User: The target is a DUF2147 domain-containing protein from Bacteroidota.

Target sequence: MLIISTLLFFVLHATSAQDPIIGQWKTIDDETGKPRSVVEIYKKGDMYYGKVVDMFLEPHEDPDPVCDDCDEDDPRYMQKTMGMEILKGAKKEGDEYVDGKILDPENGKVYSCKLWMEDGQLKLRGYIAFFYRTQTWLKYE

Starting binder: QDPLDYFKNPRGREIVKRLLKIKEKWRGKDSGNSPEQRKAWKDILEMFEALAEIYADDPEALAMIEKLFGR

Structure prediction before any mutation:
Amino acid sequence: MLIISTLLFFVLHATSAQDPIIGQWKTIDDETGKPRSVVEIYKKGDMYYGKVVDMFLEPHEDPDPVCDDCDEDDPRYMQKTMGMEILKGAKKEGDEYVDGKILDPENGKVYSCKLWMEDGQLKLRGYIAFFYRTQTWLKYE
Amino acid sequence: QDPLDYFKNPRGREIVKRLLKIKEKWRGKDSGNSPEQRKAWKDILEMFEALAEIYADDPEALAMIEKLFGR
């Protein structure tokens, strides 16, 4: 009993060794303040990626959208947004995940990005050159 | 050498001047999702798209844009 309790204590205490950004995250529409999608973040090799696993579309919207505004040289061009890998290649450096690329499938634009955890929430900072904006993604259970 | 000398098209030069002012205004700032920041995001994206069109065949101008405005 004591040994089992000690092992559980050490497993819980080692939560910082897990990648806290791995999991499913609810994105927020900047205009409405409401959830827009669910993105699942996962690790491939030494890098981190994210794919759309759900969307909260309005009744008048295309129920199965494609990225028709993506660059024609991007393999995601004309592919379904559902299941699309929109976050690519973020690399863990300390407590941050840097040098990622994030695609907005609604306009086909790819931005550099950085991610980190803050107070149990996932922060994603996107860049247009010198200009940046930070979004908060909420844990999706 | 004045960086603006790389931008001979008058419309492109004015866009570069405006972006330099915006860069100074927003240096080191993250205002979140305010209406001002959402408008600025859209305006800045449109300005860089215009510069890419104006200077599509001018690699020296494009290199100077990266030098002035890169992360």

Every structure and binding effect discussed here is predicted by computation, not measured.

What does p.Gly70Leu + p.Arg71Tyr do to the binder?

Advisor: It makes a far poorer predicted binder, so the starting sequence remains the template. In the binder's tail, Leu70 gains contact with target Ala129, but Tyr71 loses the hold arginine has on target Tyr127 and Ala129. Binder Gly28 also loses its backbone hydrogen bond to target Tyr132. Either swap could be responsible.

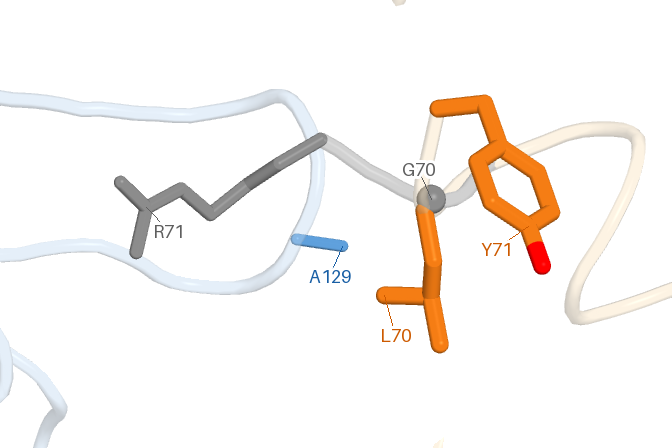
Close-up of p.Gly70Leu + p.Arg71Tyr by target Ala129, with old side chains gray, new ones orange and target residues blue. Only one of the repeated predictions is pictured each time, with dashes for its possible hydrogen bonds; some don't hold up in repeat predictions, and the text doesn't count them.

User: What about p.Gly32Lys?

Advisor: The score is essentially unchanged, and the template stays. This loop glycine only grazes target Arg133, and lysine finds no lasting partner. The bond from binder Gly28 to target Tyr132 disappears again, apparently at little cost.

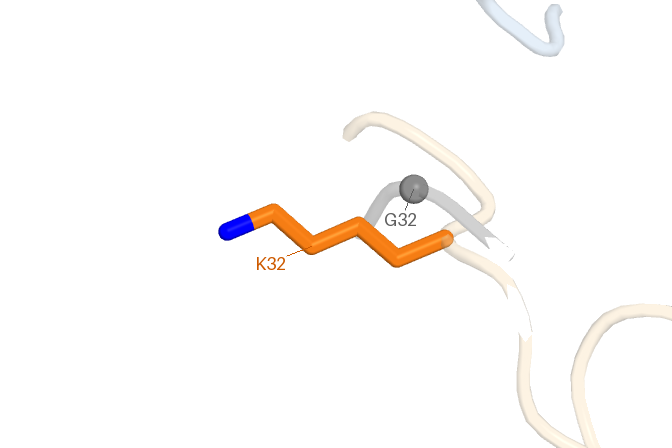
Close-up of p.Gly32Lys, with no target residue near enough to draw.

User: How does p.Leu19Val + p.Lys29Trp fare?

Advisor: The calculation disfavors it. In helix 1, the shorter Val19 meets target Phe131 instead of Phe130. In the loop, Trp29 rests against target Tyr132, but the backbone hydrogen bonds from binder positions 28 and 29 to that tyrosine vanish, as does the bond from binder Asp30 to target Thr134. Aromatic contact may not repay those polar losses.

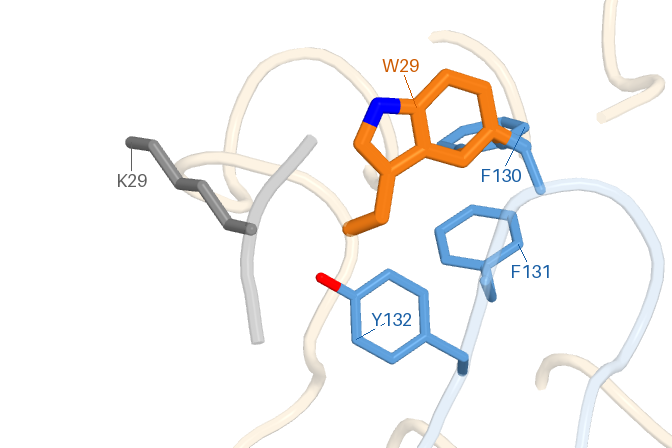
The p.Lys29Trp swap with target Phe130, Phe131 and Tyr132.

User: And p.Trp26Met + p.Gly28Val?

Advisor: This design is inferior by the score. Met26 preserves the helix 1 contact with target Phe131, but Val28 loses glycine's backbone bond to target Tyr132, and binder Asp30 loses its bond to target Thr134. A branched residue may restrict the loop, though the two swaps cannot be separated.

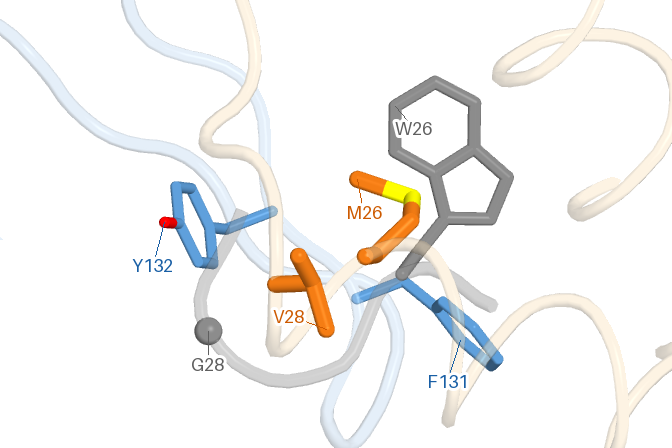
The p.Trp26Met + p.Gly28Val swaps with target Phe131 and Tyr132.

User: What happens with p.Asn33Asp + p.Phe69Asn?

Advisor: The modelled interface deteriorates sharply, and the binder cannot be placed reliably. In the template, loop residue Asn33 hydrogen-bonds to target Asp30 and Arg133, while Phe69 in helix 3 lies against target Phe130 and bonds to its backbone. Aspartate might repel target Asp30, and asparagine removes an aromatic surface, but both explanations are inferences.

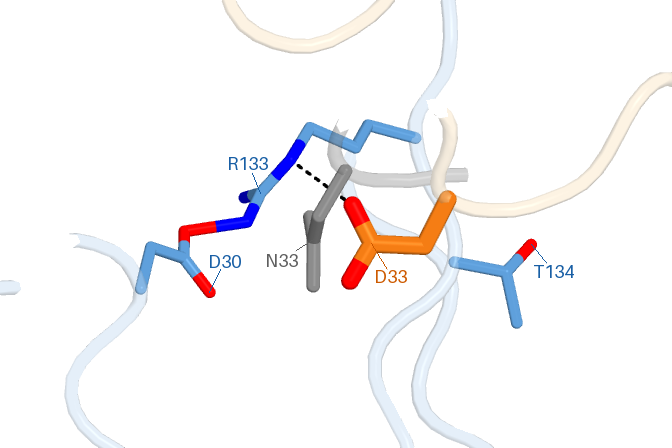
The p.Asn33Asp swap with target Asp30, Arg133 and Thr134.

User: What does p.Trp26Arg do?

Advisor: It gives a poorer predicted binder. Tryptophan leans on target Phe131, whereas arginine makes no persistent contact, suggesting that a charged group suits this aromatic patch poorly. Binder Ile22, Lys23 and Phe48 pick up contact with Phe131 without rescuing the design.

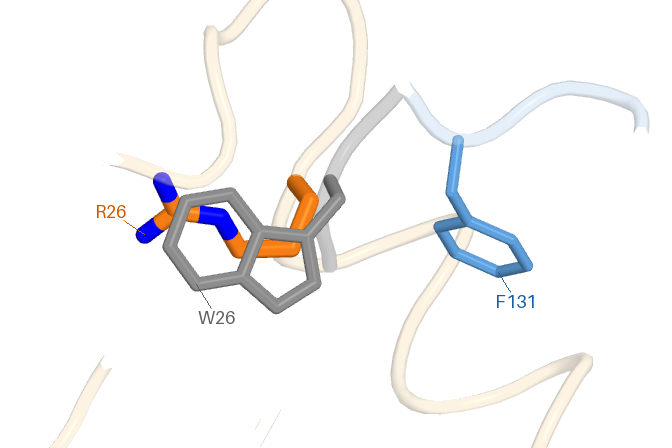
The p.Trp26Arg swap beside target Phe131.

User: And p.Trp26Leu?

Advisor: This is a better predicted binder and becomes the template. Leucine keeps the contact with target Phe131, binder Leu19 and Ile22 move there from target Phe130, and binder Lys23 joins them. A compact hydrophobic side chain may let helix 1 fit around the ring more closely. Similar shifts occur in disfavored designs, however, so the shift alone does not explain the gain.

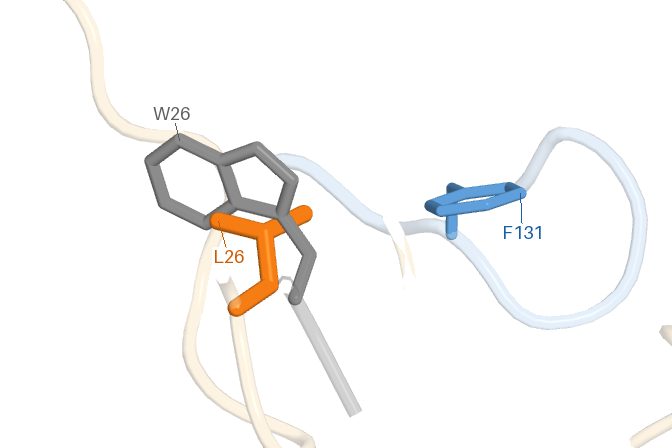
The p.Trp26Leu swap beside target Phe131.

User: How does p.Arg38Lys + p.Phe69Asp compare with that template?

Advisor: It is strongly disfavored by the calculation. In helix 2, Lys38 still touches target Asp30 but lacks arginine's hydrogen bond to that backbone and its salt bridge to target Glu31, so positive charge alone may not suffice. Asp69 touches target Phe130 without the former backbone bond, and binder Arg71 leaves target Ala129. Both sites may contribute.

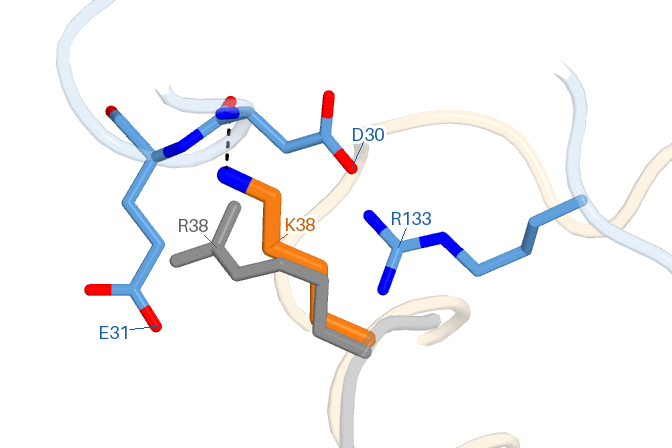
The p.Arg38Lys swap with target Asp30, Glu31 and Arg133.

User: What about p.Ile22Ser + p.Phe48Gln?

Advisor: The design is far inferior by the score, with no trustworthy bound arrangement. The template's Ile22 meets target Phe131, and its Phe48 in helix 2 covers target Ile128, Ala129 and Phe131. Polar replacements probably match this greasy surface badly.

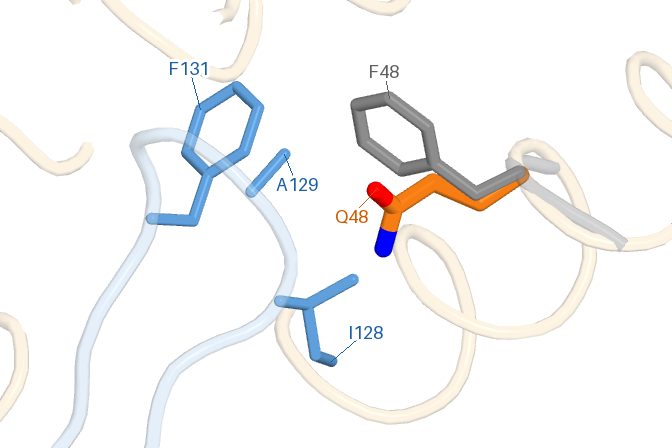
The p.Phe48Gln swap with target Ile128, Ala129 and Phe131.

User: What comes of p.Asn33Leu + p.Gly70Ser?

Advisor: A much poorer predicted binder results. Leucine cannot reproduce Asn33's hydrogen bonds to target Arg133 and the Thr134 backbone, and it disengages. Ser70 merely brushes target Ala129 and Phe130, adding little over glycine. The salt bridge from binder Arg38 to target Glu31 also goes, so a disrupted polar network is a plausible cause.

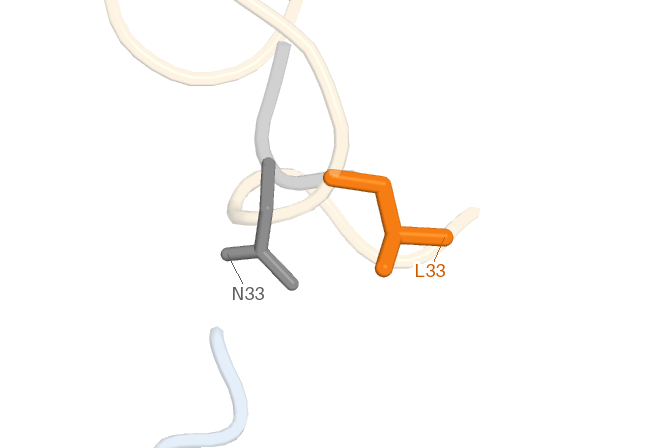
Close-up of p.Asn33Leu, with no target residue near enough to draw.

User: And p.Phe48Tyr + p.Arg71Glu?

Advisor: The modelled interface deteriorates greatly. Tyr48 retains target Ile128 and Ala129 but loses Phe131. Glu71 gives up target Tyr127 and Ala129 for a glancing touch on Phe130. The added hydroxyl, the shorter acidic tail residue, or both could be at fault.

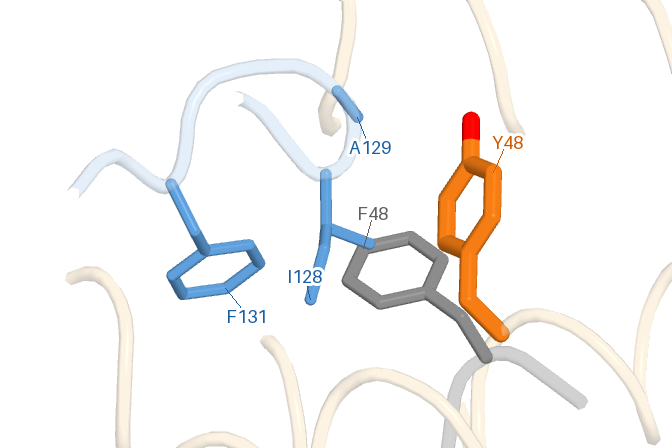
The p.Phe48Tyr swap with target Ile128, Ala129 and Phe131.

User: How does p.Ile22Ala + p.Ala52Asn fare?

Advisor: The calculation favors it, and both swaps join Leu26 in the template. Alanine touches target Phe131 as isoleucine does, so that contact needs little bulk. Position 52 in helix 2 has no stable target partner before or after. The contacts do not explain this gain.

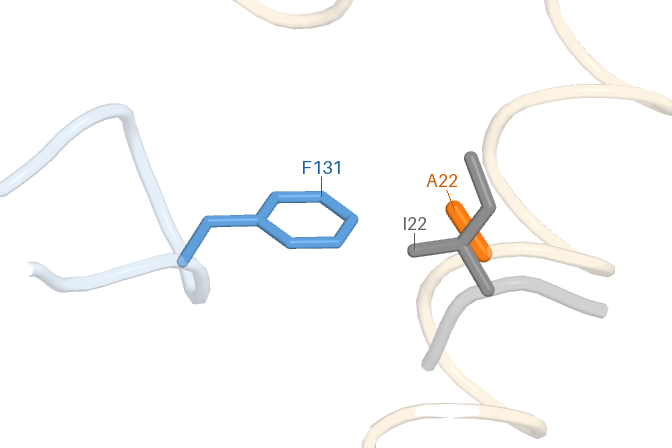
The p.Ile22Ala swap beside target Phe131.

User: What does p.Ser31Gly do?

Advisor: It is about level by the score and is not carried forward. Glycine keeps the loop's main-chain hydrogen bond with target Tyr132 while losing serine's additional bond to that backbone. Bonds from binder Gly28 and Asp30 to Tyr132 also go, suggesting that the loop's hydrogen bonds are partly redundant.

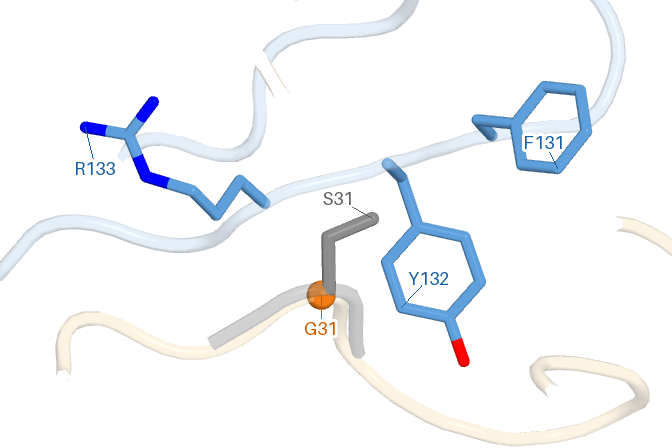
The p.Ser31Gly swap with target Phe131, Tyr132 and Arg133.

User: What about p.Leu19Ile + p.Trp41Tyr?

Advisor: This is a far poorer predicted binder, and its placement is uncertain. The template's Trp41, in helix 2, spans target Tyr111, Gly126, Tyr127, Ile128, Phe131, Tyr132 and Arg133. Tyrosine's smaller ring may not cover those strands, although altered branching at binder position 19, beside target Phe131, could also matter.

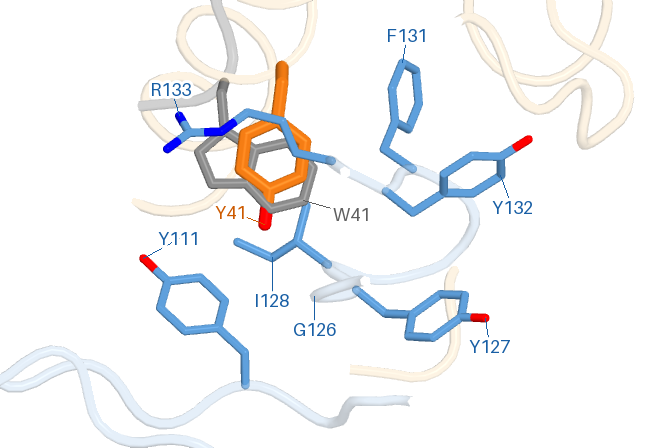
The p.Trp41Tyr swap among target residues including Tyr111, Ile128, Phe131 and Arg133.

User: And p.Leu26Lys + p.Phe48Ile?

Advisor: The calculation heavily disfavors it and yields no dependable complex. In the template, both residues touch target Phe131, and Phe48 also reaches target Ile128 and Ala129. Adding a charge and removing a flat ring plausibly undoes this hydrophobic cluster.

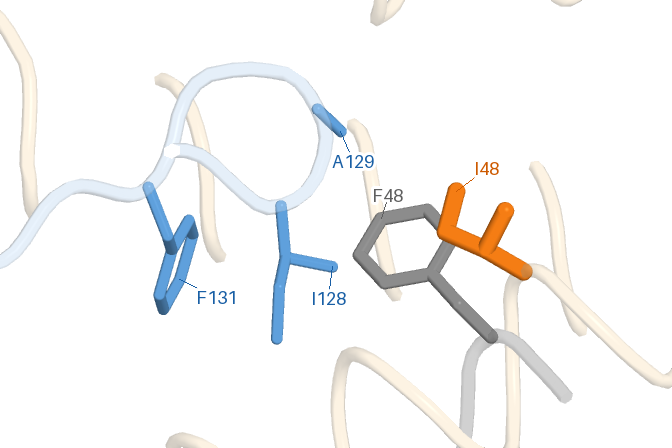
The p.Phe48Ile swap with target Ile128, Ala129 and Phe131.

User: What happens with p.Leu26Tyr + p.Ser31Leu?

Advisor: The modelled interface improves, making this the template. Tyr26 maintains contact with target Phe131. Leu31 keeps the main-chain bond with target Tyr132 and trades serine's extra hydrogen bond for nonpolar contact with Phe131. Nearby, binder Arg27 reaches target Phe130 and binder Lys29 bonds to Tyr132, while binder Lys23 leaves Phe131 and some other loop bonds lapse. Fuller burial of Phe131 may explain the gain, but neither swap can be credited alone.

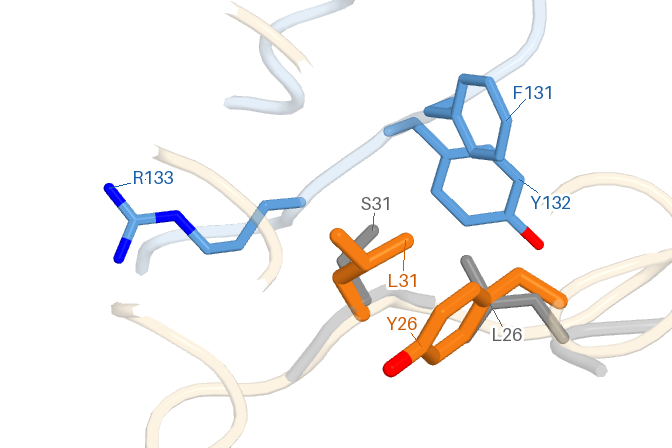
The p.Leu26Tyr + p.Ser31Leu swaps with target Phe131, Tyr132 and Arg133.

User: How does p.Arg71Trp compare?

Advisor: It is a comparable predicted binder, so the template keeps arginine. Tryptophan lies against target Ile128 and Ala129 instead of Tyr127 and Ala129, while binder Leu19 and Trp41 lose touch with target Phe131. Gains and losses may roughly cancel.

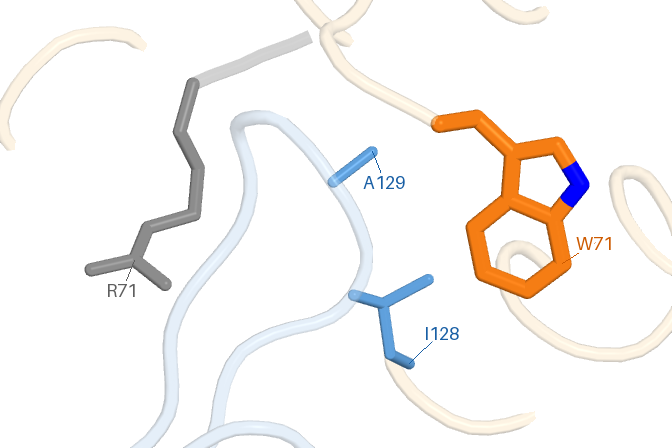
The p.Arg71Trp swap with target Ile128 and Ala129.

User: Which design is best overall?

Advisor: The one carrying p.Ile22Ala + p.Trp26Tyr + p.Ser31Leu + p.Ala52Asn is far superior to the start by the score, and its interface is predicted with confidence.

Final binder: QDPLDYFKNPRGREIVKRLLKAKEKYRGKDLGNSPEQRKAWKDILEMFEALNEIYADDPEALAMIEKLFGR

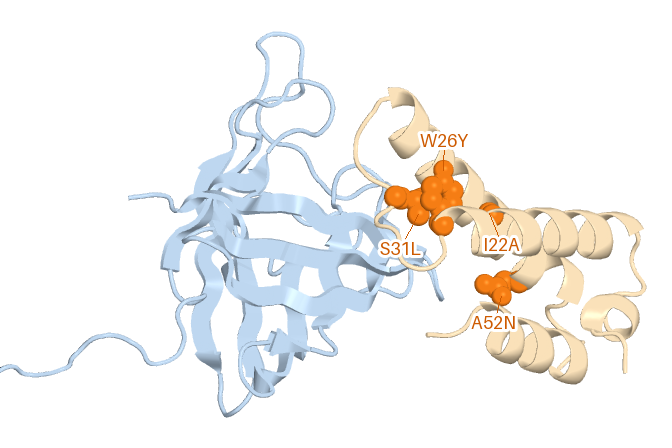
The whole final complex, with the target pale blue, the binder pale orange and side chains that differ from the start as orange spheres.

User: What does this target want from a binder?

Advisor: The predictions favor hydrophobic cover over the target's stretch from Ile128 to Phe131. On the binder, that means a broad Trp41 ring across the strands, Phe48 supported by Ile44 and Leu45, and uncharged side chains at 19, 22, 26 and 31 around target Phe131. Alanine suffices at 22. At 26, leucine is favored over tryptophan, and tyrosine does better still when paired with Leu31.

Around that core, the favored design keeps salt bridges from binder Asp30 to target Arg125 and from binder Glu49 to target Lys109, though neither is probed by a swap. Binder Asn33 hydrogen-bonds to target Arg133, and binder Arg38 to target Asp30. The binder's backbone engages target Tyr132 from positions 29 and 31, and target Phe130 from position 69. Either arginine or tryptophan serves at binder position 71.

The predictions argue against arginine at binder position 26. More tentatively, since the evidence comes from paired swaps, they also disfavor shrinking Trp41, replacing Phe48, making Phe69 polar, or giving up the hydrogen bonds of Asn33 and Arg38.